A helical minibinder for cyclic pyranopterin monophosphate synthase

A methionine sits in the middle of our site, its flexible, oily side chain exposed on a helix beside a second methionine, with charged residues at either end. The target is bacterial cyclic pyranopterin monophosphate synthase, and the binder is a 72-residue miniprotein.

Target sequence: MTKKLSHYDSEGRARMVDVSSKRQTAREAEASAFVRMKPAVLRALPSNPKGDPLEVARMAGIMGAKRTSELIPMCHPLPLSHIAVTLRVCENGVAIASKVKTTAETGVEMEALVAASVAALTVYDMCKALDKGIEIREVMLERKSGGKSGDYERKKKRK

Starting binder: GLSEEIEEALEEAAENANEETLEKLLEVAEKEFSEEDIDKLKEYYPLFDDLEEAFELLRVFIKQFDAEREQQ

The two are predicted to dock like this:
């Protein structure tokens, strides 16, 4: 464990400060979630971009990414250079995708996952009066790049 | 619906998202929405250093607050 990038010495907390001498790299991650609900509820969703529940969920996901270190205790605060959350209405639900980028010494997988999750919870909250059976499904990391541990891309299952 | 004063403040901020136009938008919104709703905006607003992103927050939530009060 003494070989971890965050290890050292001059100050316990300085592990984070001492990591400042280590190479920062471009890092990005993508995550997804799905909010299953009745087709009738989906048809009732407002499509007005200036007040519709999907826009509220998009902003909530962005705020979630920014607050990840407040929610996930082992995550460090990171300077996020780009946060995108998109929501797409499907036949039986809302598909959510997040993408987060930083230039830092640690990856942004958790930021992407939290963004997708908080957006999903917000869709749930705003639609729950119309469908008590809403399910948040398949919150997953889809892809990451950058960092020493290498890239990841979720393998699609054969259907 | 949104008042003419808020719509005008939204248009000004959309054209020029800066500290002056965003603070004006908040001031106008404070006259029309509940203390609770405004407190949420004030809590969320500092998360956004980019003023265009901060404007997106205000626009989205002000319109949502308006929609909610009309569905009483």

Our central methionine is the target's M59, and its neighbour is M63. The target's E55 and R58 lie to one side, K66 and R67 to the other, and a loop from P49 to D52 borders the site. The binder approaches with its third and fourth helices and the loop between them. Every structure and outcome here comes from computer prediction, with nothing measured at the bench. Substitutions and positions always refer to the binder.

We begin with F to M at position 48 and E to Y at position 53. F48, in the binder's loop, rests against the target's M59, I62, M63 and K66, while E53 only grazes M59 and K66. When these substitutions are applied, contact with the target should weaken sharply. No reliable bound arrangement emerges. Losing the broad aromatic ring is a plausible cause, though the tyrosine may contribute.

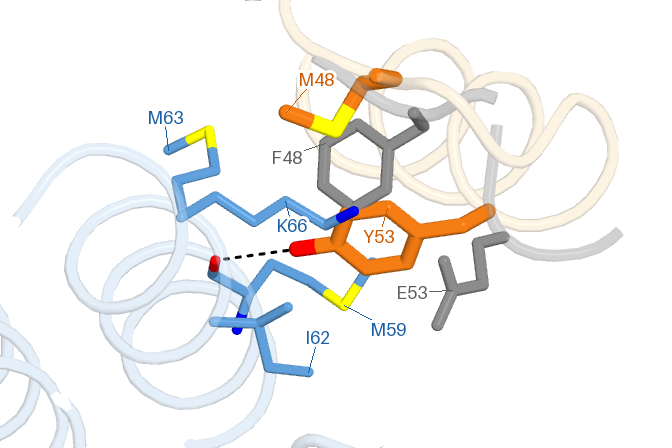
F to M at 48 and E to Y at 53 beside the target's M59, I62, M63 and K66, with old side chains gray, new ones orange and target residues blue. In every panel, a dashed line is a polar contact in that particular model; a bond that most other predictions lack is treated as absent in the text.

Next come E to V at position 53 and E to L at position 56, both on the fourth helix. E56 forms a salt bridge with the target's R58 and touches M59, close to the like-charged E55. The result is predicted to be a far looser binder than the starting design, and its placement is uncertain. Neither new side chain can pair with a positive charge, which may be the cost.

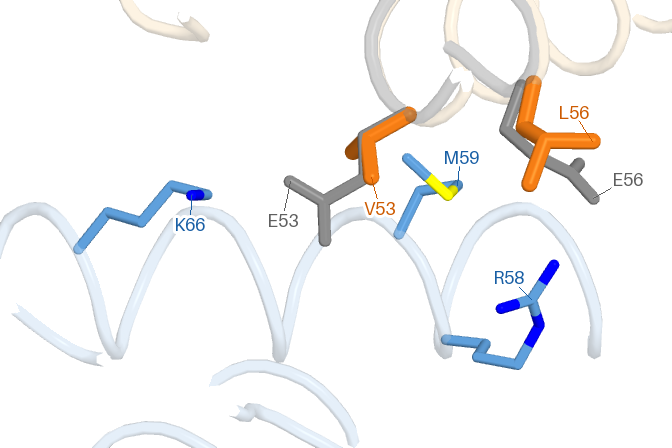
E to L at 56 and E to V at 53, overlaid on the earlier design's pose, with the target's R58, M59 and K66.

Now take L to R at position 47 and R to K at position 59. L47, on the third helix, lies against the target's M63 and R67, and the binder's R59 pairs with the target's E55. With these substitutions, predicted affinity falls steeply. The model cannot place the binder with confidence. Lysine keeps the charge at 59, so I suspect the new arginine, a positive group brought toward a positive patch.

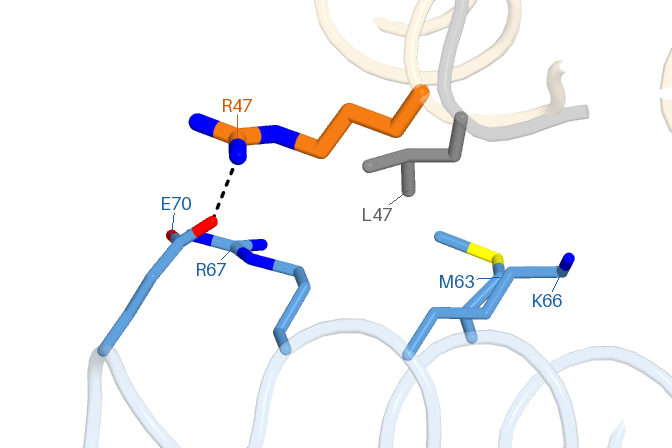
L to R at 47, with the target's M63, K66, R67 and E70.

Consider L to Q at position 57, where the leucine touches both target methionines. With glutamine there, contact should weaken greatly, and no dependable pose is found. A polar amide is probably a poor partner for this oily surface.

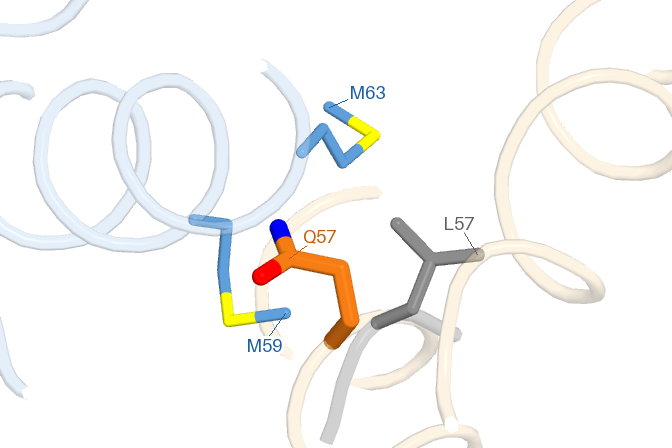
L to Q at 57, superimposed on the earlier design's pose, with the target's M59 and M63.

The next variant has E to D at position 56, shortening the acid that pairs with the target's R58. It is predicted to bind more tightly and becomes the best design so far. Aspartate keeps the salt bridge, the contact with M59 and the proximity to E55, while the binder's L57 loses touch with M63. The contacts do not explain the gain, though a shorter side chain may give up less freedom on binding.

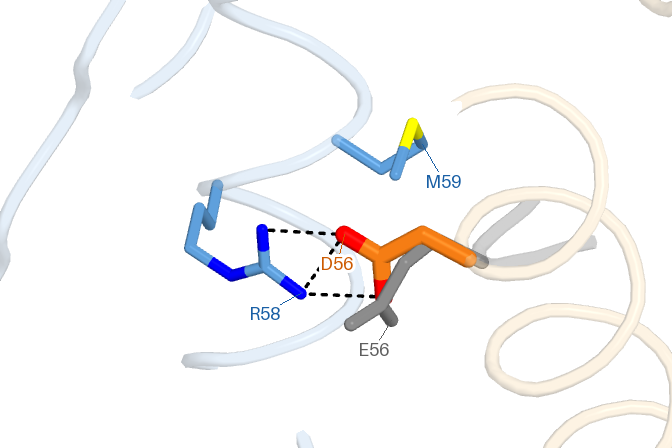
E to D at 56, with the target's R58 and M59.

On that new background we have L to Y at position 47 and F to L at position 61. L47 touches the target's M63 and R67 and makes a backbone hydrogen bond to K66; F61, on the fourth helix, lies against M59 and M63. With this pair, computed affinity drops a long way, leaving no trustworthy pose. Tyrosine may crowd one spot, or leucine underfill the other.

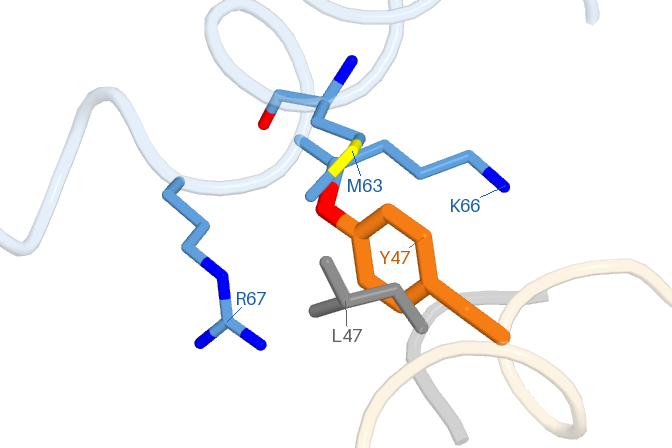
L to Y at 47, with the target's M63, K66 and R67.

Then comes F to M at position 65, a fourth-helix residue with no steady target contact. When it is applied, binding should weaken markedly. The methionine makes no steady contact either, but the binder's D56 moves away from the target's E55 and M59. Perhaps the phenylalanine supports the binder's own fold and so positions the interface.

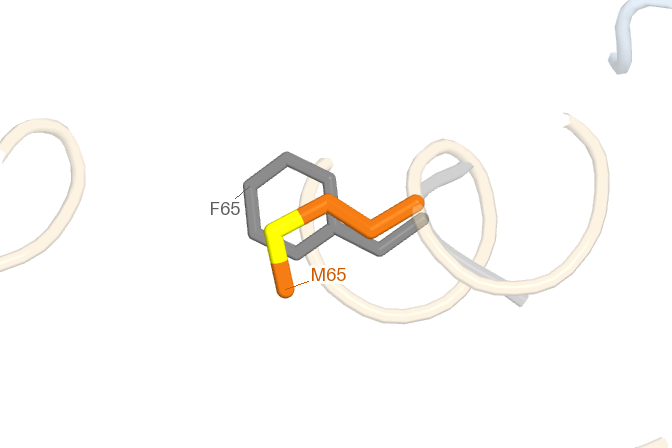
F to M at 65, with no target residue near enough to draw.

We turn to N to S at position 18 and E to R at position 43. N18 sits in a loop without lasting target contact, and E43, on the third helix, forms a salt bridge with the target's R67. This variant is predicted to be much looser than the best design so far, with no settled pose. Charge reversal is a tempting explanation, but the loop substitution could equally be responsible.

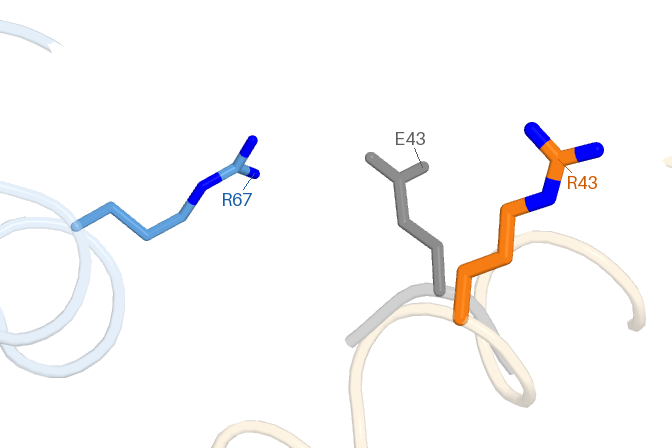
E to R at 43, with the target's R67.

Here are Y to F at position 44 and Q to P at position 64. Y44 touches the target's M63, while Q64 touches V56 and hydrogen-bonds to the backbone of K50 and D52. With both, expected affinity falls heavily, and the binder finds no convincing position. Proline is the likelier cause, since it cannot make those bonds and tends to break a helix.

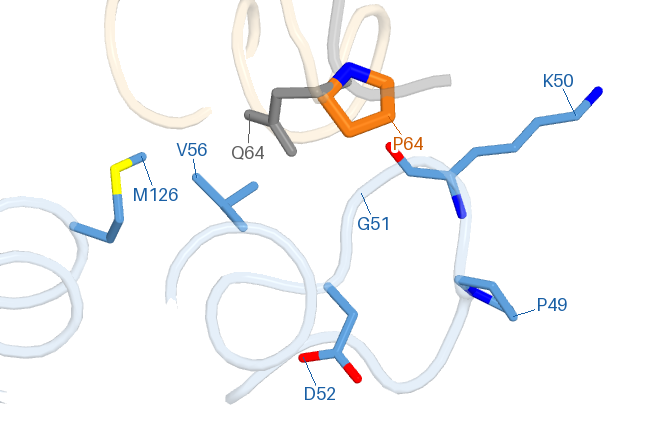
Q to P at 64, with the target's P49, K50, G51, D52, V56 and M126.

Now we have E to W at position 43 and Q to F at position 71. E43 pairs with the target's R67, and Q71, at the end of the fourth helix, touches P49. When these are applied, modelled binding stays about the same, so we keep the existing design. Tryptophan merely brushes R67, and phenylalanine rests on P49 and K50. Either the salt bridge matters little or the added packing offsets its loss.

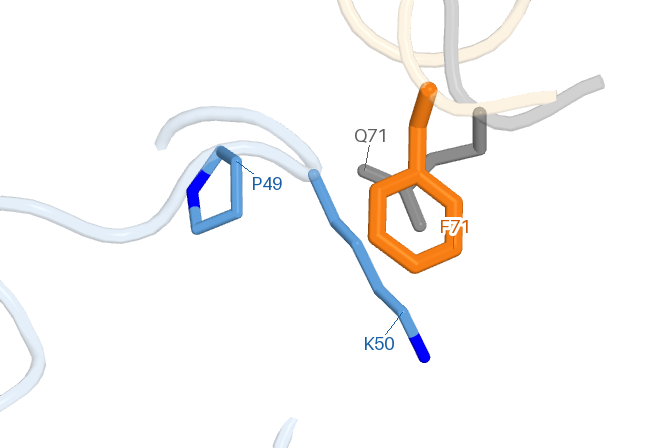
Q to F at 71, with the target's P49 and K50.

The next pair is F to L at position 48 and L to F at position 57. F48 spans the target's M59, I62, M63 and K66, and L57 touches M59. The resulting binder is predicted to be far looser. Leucine at 48 reaches only M63, while the new ring at 57 still touches M59. The binder's D49 gains a salt bridge with K66, but E43 loses its own, L47 its hydrogen bond, and F61 its contact with M63. Moving the ring seems to unsettle the whole face.

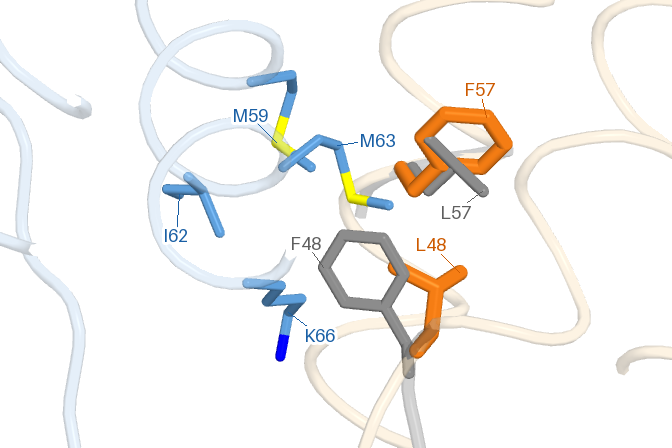
F to L at 48 and L to F at 57, with the target's M59, I62, M63 and K66.

Take F to Y at position 61 with A to L at position 67. F61 covers both target methionines, and the binder's A67 just skims the target's P49, K50 and G51. With these, predicted affinity plunges, and no pose is credible. The hydroxyl may be buried without a partner, or leucine may crowd the target's loop.

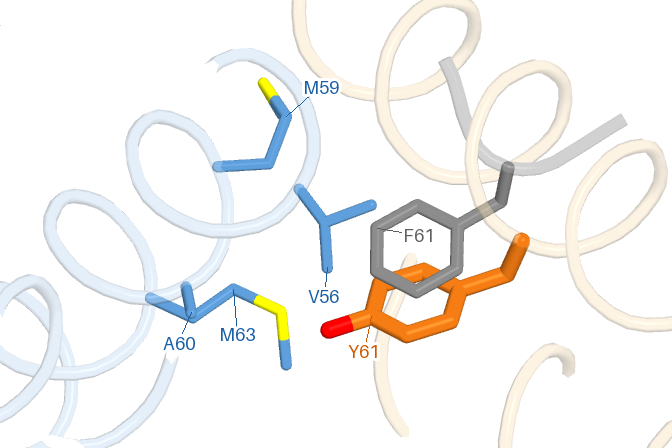
F to Y at 61, with the target's V56, M59, A60 and M63.

Now F to H at position 61 comes alone, at the same contact with the target's M59 and M63. Binding should weaken substantially, and the binder's placement becomes uncertain. Histidine keeps a ring, but a smaller, more polar one, which probably suits the methionines less well.

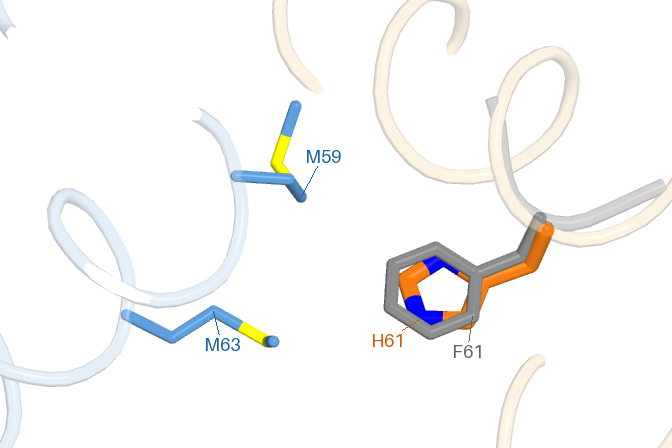
F to H at 61, overlaid on the earlier design's pose, with the target's M59 and M63.

We move to E to A at position 8 and Y to N at position 44. E8, on the first helix, has no steady target contact, and Y44 leans on the target's M63. This variant is predicted to bind more tightly, and we carry both substitutions forward. Asparagine still touches M63 and adds a hydrogen bond to R67. The binder's E43 trades its salt bridge with R67 for a backbone hydrogen bond, L47 leaves M63, and V60 leaves E55. The new polar contact may help, but so might alanine, by stabilizing its helix.

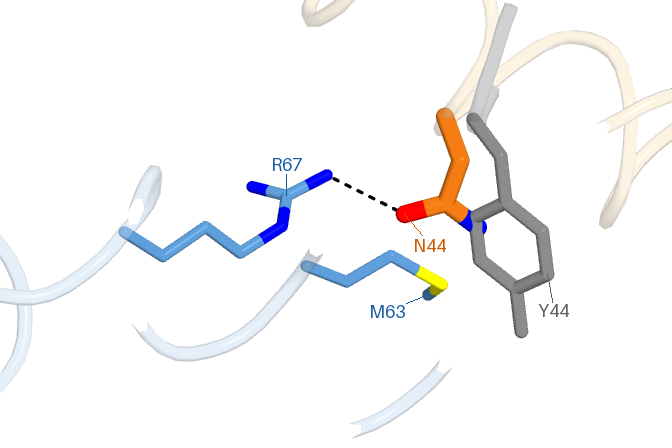
Y to N at 44, with the target's M63 and R67.

Next are E to R at position 43 and L to M at position 57. E43 now makes that backbone bond to the target's R67, and L57 touches M59. With these substitutions, computed affinity rises, giving a new best design so far. Arginine hardly meets R67, and methionine stays against M59. The binder's L47 regains M63 and F61 regains M59, although L47 loses its bond to K66 and F48 its contact with I62. A flexible, nonpolar side chain at 57 may let its neighbours settle, but credit cannot be assigned. Notice that arginine at 43, part of an earlier loss, is tolerated on this background.

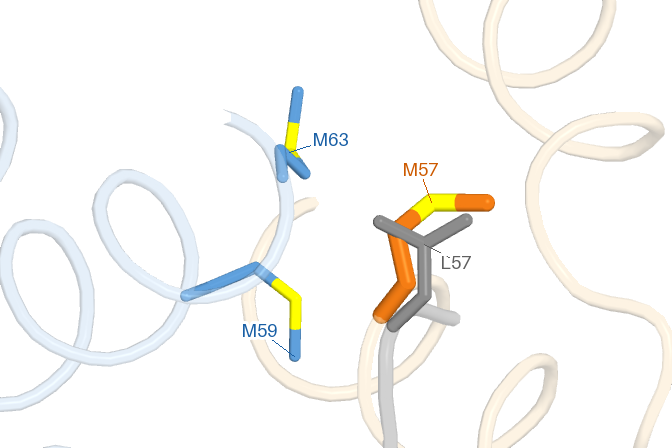
L to M at 57, with the target's M59 and M63.

Consider E to D at position 11 and Q to N at position 71. E11 has no steady target contact; Q71 touches the target's P49 and K50 and hydrogen-bonds to the P49 backbone. When both are applied, predicted binding is essentially unchanged, and neither is retained. Asparagine loses K50 but keeps the hydrogen bond and packing at P49, which is apparently enough.

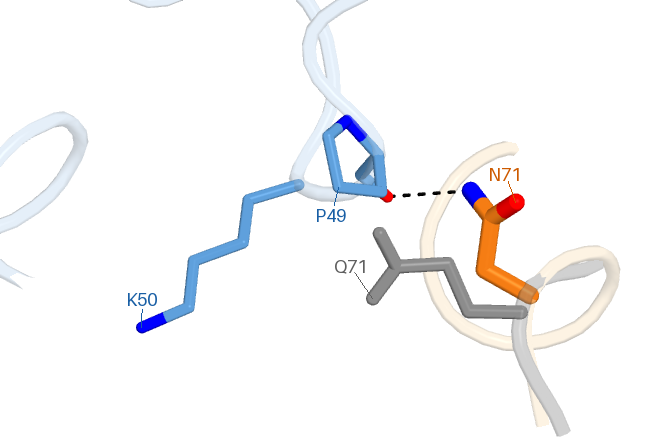
Q to N at 71, with the target's P49 and K50.

We return to the binder's loop with F to H at position 48, where the ring now contacts the target's M59, M63 and K66. The variant is predicted to be far looser than the best design so far, with no reliable pose. As with methionine and leucine here, the likely problem is the loss of a broad, nonpolar face.

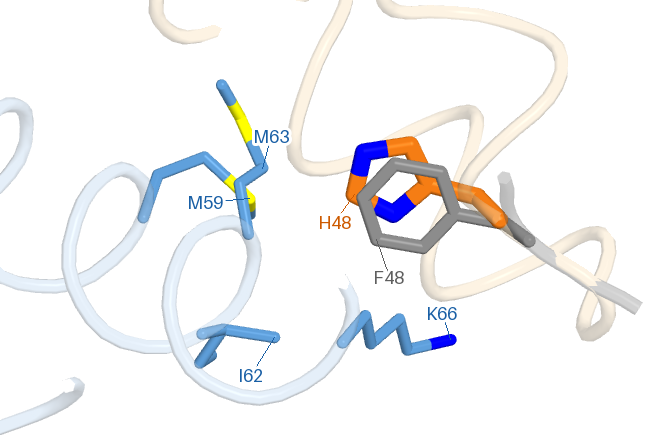
F to H at 48, with the target's M59, I62, M63 and K66.

Now take F to S at position 61, which replaces the ring lying over the target's M59 and M63. With serine, expected affinity falls sharply. It makes no steady contact; the binder's L47 recovers its bond to K66, and D56 shifts away from E55. Serine is presumably too small and polar to cover the methionines.

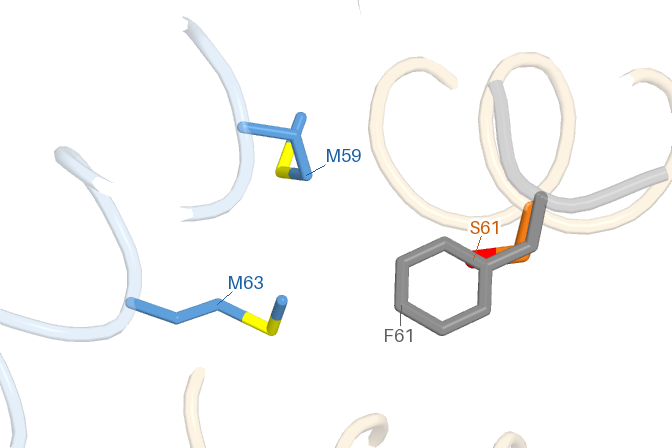
F to S at 61, with the target's M59 and M63.

The best design overall therefore carries E to A at 8, E to R at 43, Y to N at 44, E to D at 56 and L to M at 57. It is predicted to bind far better than the starting design, with a confidently modelled interface.

Final binder: GLSEEIEAALEEAAENANEETLEKLLEVAEKEFSEEDIDKLKRNYPLFDDLEEAFDMLRVFIKQFDAEREQQ

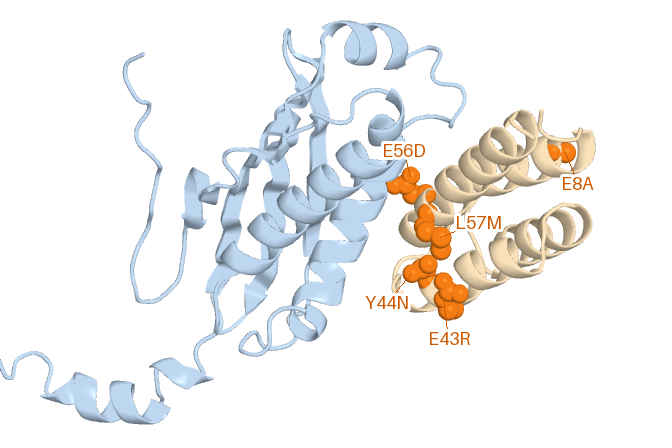
The final complex, with the target pale blue, the binder pale orange and side chains that differ from the start as orange spheres.

So what does this target want? The predictions favor nonpolar cover over its M59 and M63: phenylalanine at binder positions 48 and 61, methionine or leucine at 57, and leucine at 47, with V60 alongside. Around that core, the favored design matches the target's polar groups. Its D56 pairs with R58, its R59 with E55 and its E53 with K66, while N44 hydrogen-bonds to R67, and Q64 and Q71 to the backbone of the target's loop. Several of these were changed only in pairs, so their individual worth is uncertain.

Positions 43 and 71 appear more forgiving. The predictions argue against smaller or more polar replacements for the two interface phenylalanines, an amide at 57, and probably proline in the fourth helix. They also favor keeping F65, which makes no steady contact with the target yet seems to support the residues that do.